Designing an antibody against a DUF86 protein

The target was a bacterial DUF86 domain-containing protein: MSEKDKEYLLDILESIHKIKNYIKDIPDCDTFYSQEIIFDAVLMNFVVIGESVVKLSARITGKYKEIEWSKIKGLRNIIAHDYFGIDAEEIWQIIKNNLPIFENQIKPLLEK

The starting antibody Fv, numbered sequentially along each chain, was: VH: QVQLQESGPGLVKPSETLSLTCTVSGFSLTIGPSHWVRQAPGKGLEWLGVINYRGITAYNTPFTSRLTISVDTSKNQFSLKLSSVTAADTAVYYCARDYGNTIDHWGQGTLVTVSS VL: EIVLTQSPDFQSVTPKEKVTITCRASQSVSKSLHWYQQKPDQSPKLLIKHTSKLLSGIPSRFSGSGSGTDFTLTINSLEAEDAATYYCQQSSKSQRTFGQGTKLEIK

Here is the predicted structure of the unmutated complex.
Amino acid sequence: MSEKDKEYLLDILESIHKIKNYIKDIPDCDTFYSQEIIFDAVLMNFVVIGESVVKLSARITGKYKEIEWSKIKGLRNIIAHDYFGIDAEEIWQIIKNNLPIFENQIKPLLEK
Amino acid sequence: QVQLQESGPGLVKPSETLSLTCTVSGFSLTIGPSHWVRQAPGKGLEWLGVINYRGITAYNTPFTSRLTISVDTSKNQFSLKLSSVTAADTAVYYCARDYGNTIDHWGQGTLVTVSS
Amino acid sequence: EIVLTQSPDFQSVTPKEKVTITCRASQSVSKSLHWYQQKPDQSPKLLIKHTSKLLSGIPSRFSGSGSGTDFTLTINSLEAEDAATYYCQQSSKSQRTFGQGTKLEIK
């Protein structure tokens, strides 16, 4: 694994941590959406995650095909090009259900 | 109480600019985006555009060359300007609040007539 | 642009009957489809958000269902005050669109 790939994986984990911290005291989606500064900060960190995934070498994304790389890239594209079409409930479900799975998939890649 | 109130001239001459202001109370414009929607007499609802507290906008495609939406959060106001109007722009104009990706509160609407 | 097509455009109905209004989207909107009621000379009123979530204060005779491209608003046991025009609206894209409306009249 290249030093560049390691840096991108670390950037992904840092952004996941930031998202978790921003929403730690938010009880539900309606509260999440009503705090627009927090909502925008979460979206920005999803963009950072997606950008880091785009920069990962094909060797990494090709080796770990169980990770849903294309869905992560797709989310970044929606945020960048269709801001008012973002479904806050969908983002909330990604944070609650998908983000922990993704974090657990990324961490082992750095333990080598 | 969440309230939105449209204000502006009810009569505009063809080729001139239609200008409306929405004043809000009972909530902050930072809570969610703000919309303009119109309805020609006897017709359906037509979405015009949306703006957020930072001034980021999206417009209905046919209006992109004529429509400007702006916001002043310190005054609890957002506004609409529609240039080069014709009789086809005669409608009731509504301002409205977005909360949770839905338009959940509407103003009373104001009729704007385009006539010489 | 996502085109929403409602059916029917108009319906004359008897009180106590079940009424079904459909909304078809030209492409998937997932569950980002909302229903509004507009009575004569009034502003629209949000009834149902995100396909099936009934707003507080809306009578339980109203319900919504569907996903993707096909959506339904149902009024069980129609009341006289339900005479209005009903609109579907999608928020799946920044460019919001409304259906053309369905006018309900009471016989």

Every structure and outcome here came from computational prediction, and none was measured in an assay.

Trial 1 made heavy Y99W and G100K in CDR-H3, and far outperformed the starting design in silico. The tryptophan gave up a hydrogen bond to the target's D30 backbone but packed against D30, Y33 and S34. Where glycine had only grazed target Y33, lysine packed on it, hydrogen-bonded to it through the backbone, and formed salt bridges with target D30 and E89. A long, positive side chain probably suited this acidic patch, although neither substitution was tested alone. Both were carried forward as the baseline.

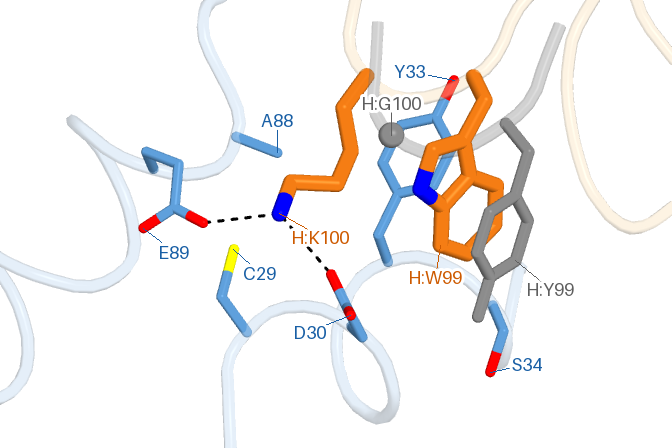
Heavy Y99W and G100K near target D30, Y33, S34 and E89, with old side chains gray, new ones orange and target residues blue. In every panel, a dashed line is a polar contact in that particular model; a bond that most other predictions lack is treated as absent in the text.

Trial 2 paired heavy T30Q in CDR-H1 with light R96Y in CDR-L3 and was predicted to be deleterious. Glutamine lost threonine's hydrogen bond to target E36. Tyrosine kept arginine's hydrogen bond to the target's F84 backbone but removed a positive charge. Either loss might have mattered.

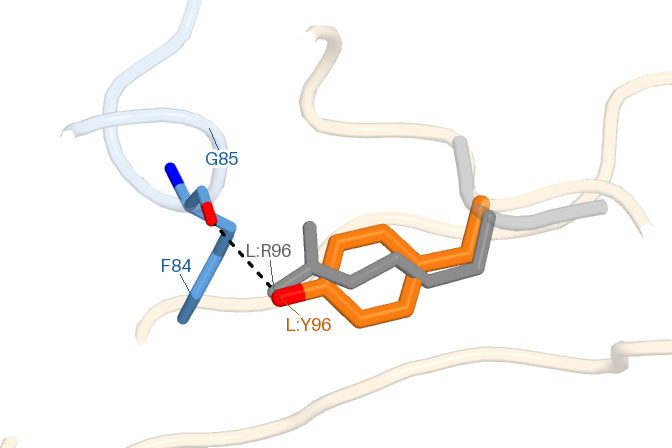
Light R96Y beside target F84 and G85.

In trial 3, heavy I51Y in CDR-H2 and heavy W99M underperformed the baseline by a wide margin in silico. Heavy position 51 stayed peripheral. Methionine reached only target Y33, whereas tryptophan had also covered D30 and S34, suggesting that a broad ring fitted this helical surface better.

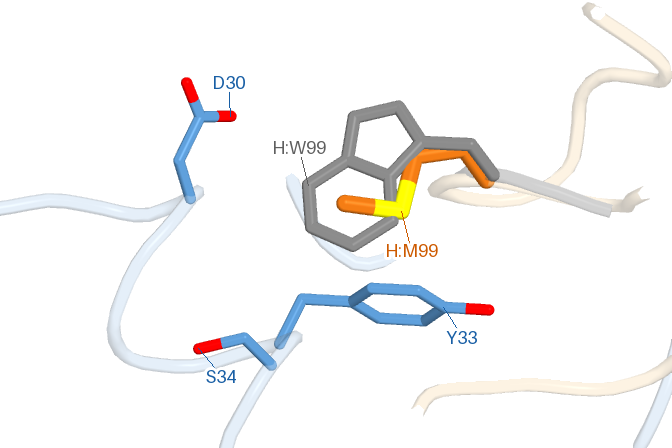
Heavy W99M with target D30, Y33 and S34.

Trial 4 combined heavy T57Y with light K93R and S94E, and was predicted to be neutral, leaving the baseline unchanged. Heavy position 57 remained marginal, and arginine lost the lysine's salt bridge to target D82. Glutamate brought a like charge near D82, yet preserved serine's backbone hydrogen bond to it and its packing on target F84, which may explain the tolerance.

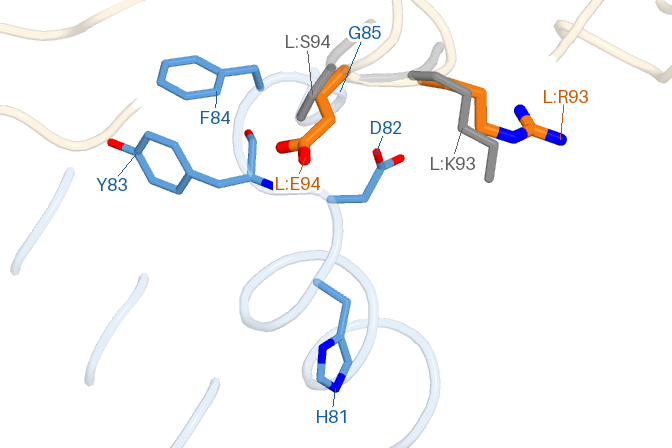
Light S94E and K93R along target H81 to G85.

Heavy Y53H, I56L and K100L, in trial 5, underperformed in silico. In CDR-H2, histidine hydrogen-bonded to target E36 where tyrosine had bonded to D40, and heavy L56 added packing on target Y83. Heavy L100 still lay against target Y33 but could not form salt bridges with D30 and E89, a likely source of the decline.

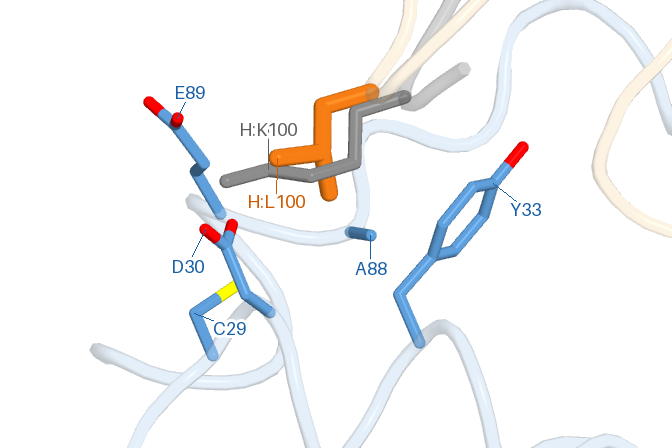
Heavy K100L with target D30, Y33 and E89.

Trial 6 introduced heavy P33L, heavy Y53N and light S94R, a set predicted to be strongly deleterious. Leucine maintained proline's packing on target F84, and asparagine hydrogen-bonded to target E36. Arginine, however, lost serine's hydrogen bonds to target D82 and F84, perhaps being too long to sit closely against that loop.

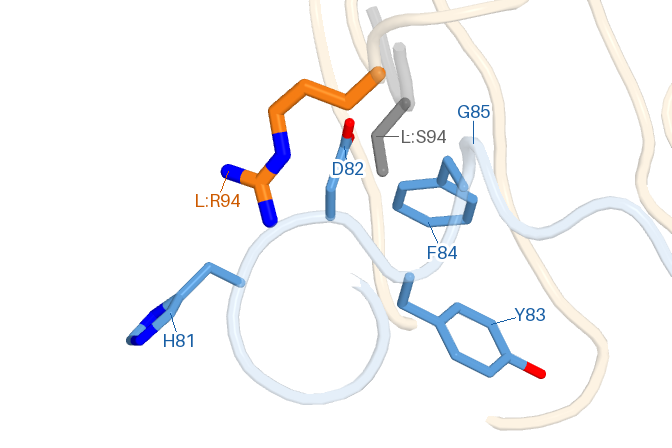
Light S94R beside target D82, Y83 and F84.

With heavy N101T, light S91R and light S94N, trial 7 greatly underperformed in silico. Threonine made only glancing contact, and arginine gained hydrogen bonds to the target backbone at G85 and I86. These apparently did not offset two losses at target D82: the backbone hydrogen bond from light position 94 and the salt bridge from light K93.

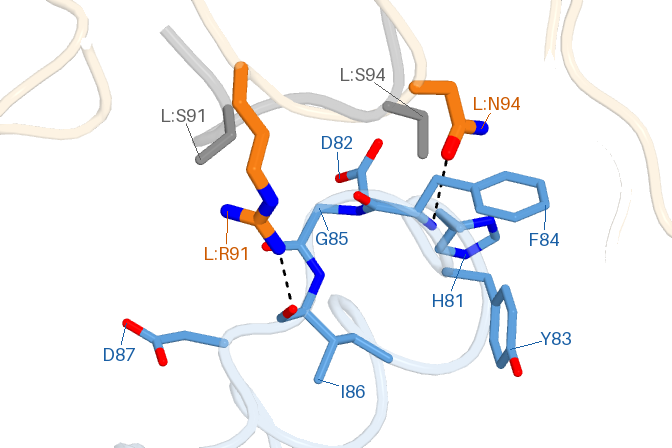
Light S94N and S91R along target H81 to D87.

Trial 8, heavy K100W with light K93N, was predicted to be highly deleterious. Tryptophan packed on target C29, D30 and Y33, but the two lysines' salt bridges to target D30, E89 and D82 disappeared. Bulk seemed a poor replacement for complementary charge.

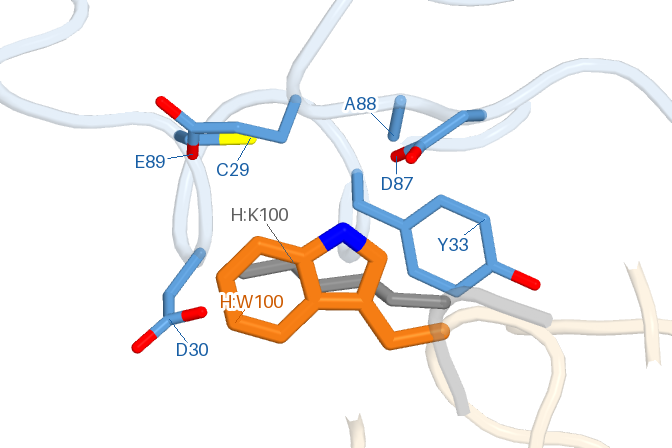
Heavy K100W among target C29, D30, Y33 and E89.

In trial 9, heavy V50R and K100F underperformed severely in silico. The complex could not be modelled reliably, so the new contacts were unknown. Plausibly, arginine was too large and polar for valine's place against target F84, while phenylalanine lacked the charge for lysine's salt bridges.

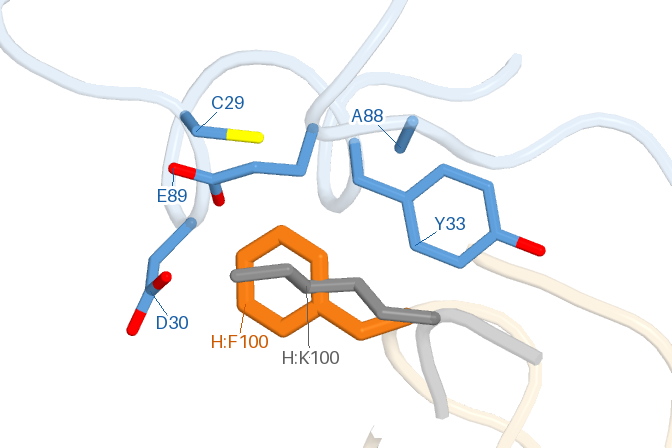
Heavy K100F with target D30, Y33 and E89.

Trial 10 made heavy I56M, heavy T57R and light S94I, with a strongly deleterious predicted effect. Methionine shifted from target F84 to Y83, and arginine stayed at the fringe. Light I94 kept the backbone hydrogen bond to target D82 but lost serine's contacts with F84. Both chains thus appeared to loosen their hold on that phenylalanine.

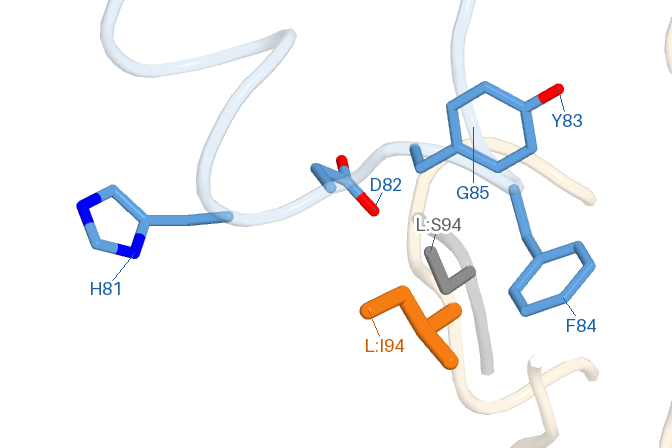
Light S94I near target D82 and F84.

Heavy N101Y and light S92M, in trial 11, far underperformed the baseline in silico. Methionine hardly engaged the target. Tyrosine turned faint contacts into packing on target Y33, I86 and D87 and hydrogen bonds to the I86 and A88 backbone, but heavy K100 lost its salt bridge to target E89. The larger residue may have gained contacts at its neighbor's expense.

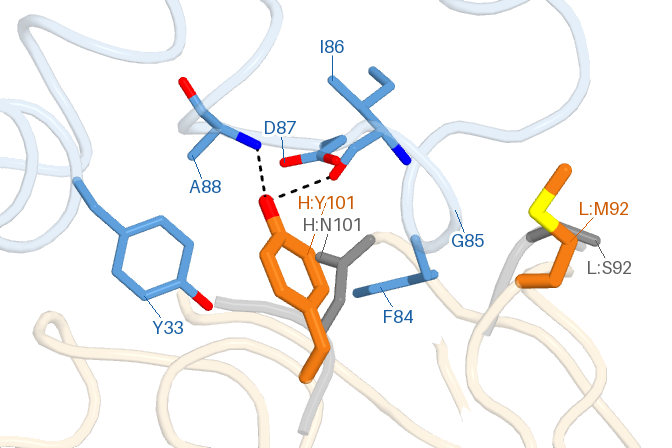
Heavy N101Y and light S92M with target Y33 and F84 to A88.

Trial 12 joined heavy I31R, heavy N101D and light S92Y, and was predicted to be deleterious. Arginine gained contacts with target S34 and E36, while tyrosine remained peripheral. Aspartate sat close to target D87, probably causing repulsion, and light K93 lost its salt bridge.

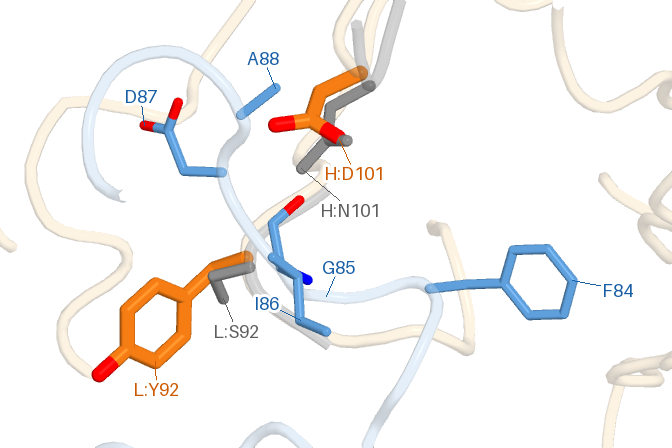
Heavy N101D and light S92Y near target G85, I86 and D87.

In trial 13, heavy I56L, heavy W99Y and light S92K roughly matched the baseline in silico and were not kept. Leucine added packing on target Y83, and lysine only brushed the target. Tyrosine packed on target Y33 and hydrogen-bonded to D30, suggesting that either aromatic residue could serve at heavy position 99.

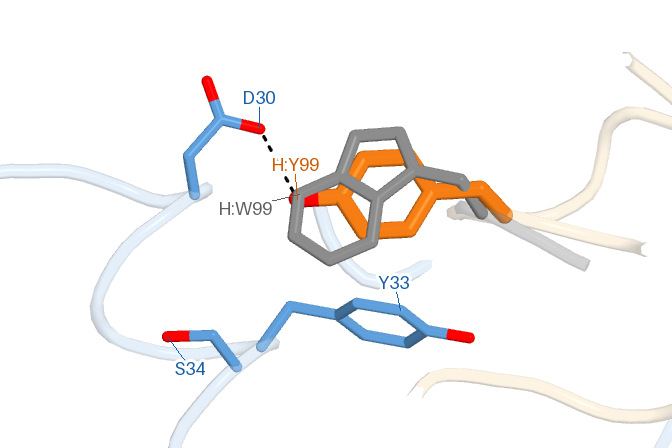
Heavy W99Y with target D30, Y33 and S34.

Trial 14 combined heavy Y53H, heavy I56L and light R96K, and outperformed the baseline in silico. Histidine traded a hydrogen bond with target D40 for one with E36, and neighboring heavy R54 gained a salt bridge to E36. Leucine packed on target Y83 as well as F84, while lysine preserved the hydrogen bond to the F84 backbone. All three entered the baseline. The same heavy pair had appeared in trial 5, strengthening the inference that heavy K100L was the liability there.

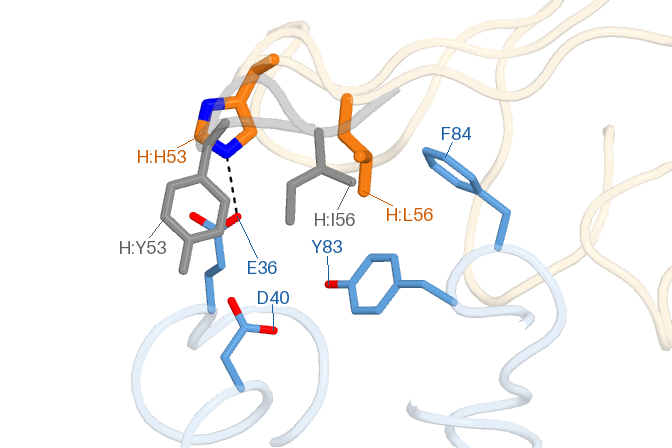
Heavy Y53H and I56L with target E36, D40, Y83 and F84.

Trial 15 made heavy A58M, light S91T and light S94R, and was predicted to be strongly deleterious against the new baseline. Methionine packed on target F84 as alanine had, and threonine made little contact. Arginine bonded to the target's H81 backbone but abandoned serine's hydrogen bonds to D82, Y83 and F84, again suggesting a poor fit to the loop.

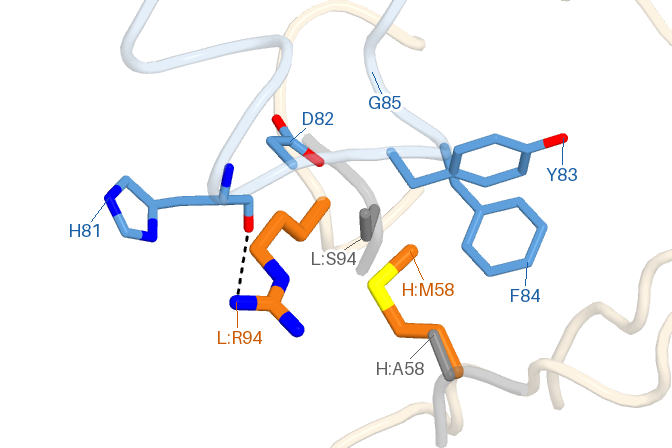
Light S94R and heavy A58M along target H81 to G85.

Heavy G32W in CDR-H1 and heavy W99L, in trial 16, underperformed by a large margin in silico. The new tryptophan packed on target Y33, but leucine made no lasting contact where heavy W99 had covered target Y33 and S34. A ring supplied from another loop apparently could not compensate.

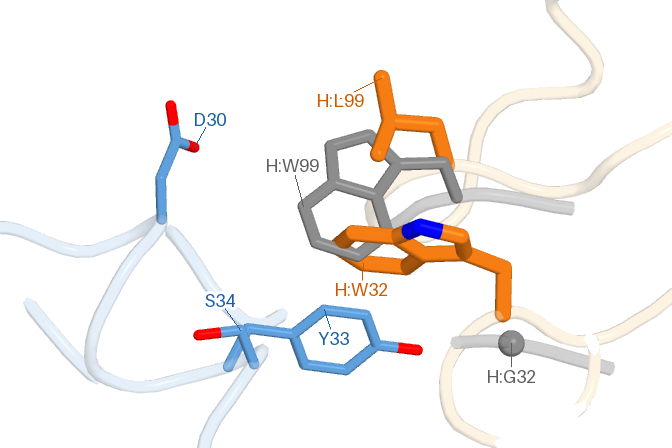
Heavy W99L and G32W near target D30, Y33 and S34.

Trial 17 paired heavy R54N with light S94V and was predicted to be highly deleterious. The short, neutral asparagine lost the salt bridges to target E36 and D40, and valine lost serine's hydrogen bonds to the target loop. Two separate anchors were disturbed, so their shares of the decline could not be distinguished.

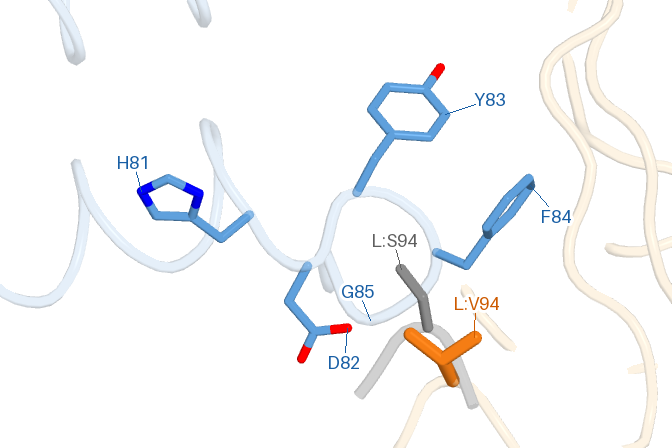
Light S94V beside target D82, Y83 and F84.

The best design came from trial 14 and far outperformed the start in silico, with a moderately confident predicted interface. It carried heavy Y53H, I56L, Y99W and G100K, plus light R96K: VH: QVQLQESGPGLVKPSETLSLTCTVSGFSLTIGPSHWVRQAPGKGLEWLGVINHRGLTAYNTPFTSRLTISVDTSKNQFSLKLSSVTAADTAVYYCARDWKNTIDHWGQGTLVTVSS VL: EIVLTQSPDFQSVTPKEKVTITCRASQSVSKSLHWYQQKPDQSPKLLIKHTSKLLSGIPSRFSGSGSGTDFTLTINSLEAEDAATYYCQQSSKSQKTFGQGTKLEIK

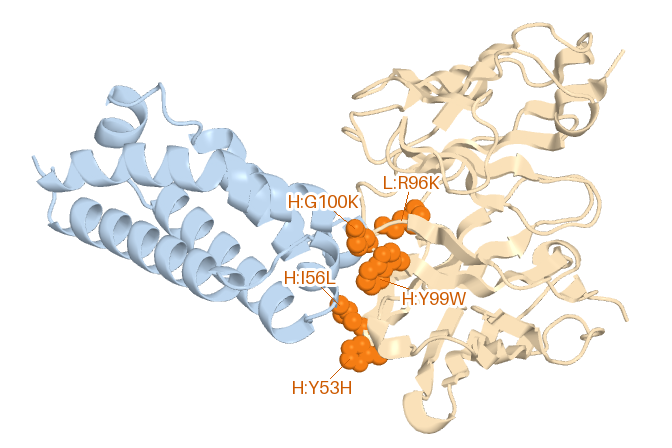
The whole final complex, with the target pale blue, the binder pale orange and side chains that differ from the start as orange spheres.

Because substitutions always came in groups, the preferences at single positions remained inferences. The predictions favored positive side chains facing the target's acids: heavy K100 at D30 and E89, heavy R54 at E36 and D40, and, less decisively, light K93 at D82. They also favored tryptophan or tyrosine at heavy position 99 against target Y33, and a hydrogen-bonding residue such as heavy H53 beside target E36.

Around target F84, the favored design used the modest side chains of heavy P33, V50, N52, L56 and A58, while light S94 and K96 hydrogen-bonded to the loop's backbone. Serine was the safest choice at light position 94, where only glutamate appeared in a tolerated alternative. The predictions argued against hydrophobic replacements for heavy K100, aliphatic residues at heavy position 99, and bulk or negative charge at heavy position 101, even when such changes added contacts of their own.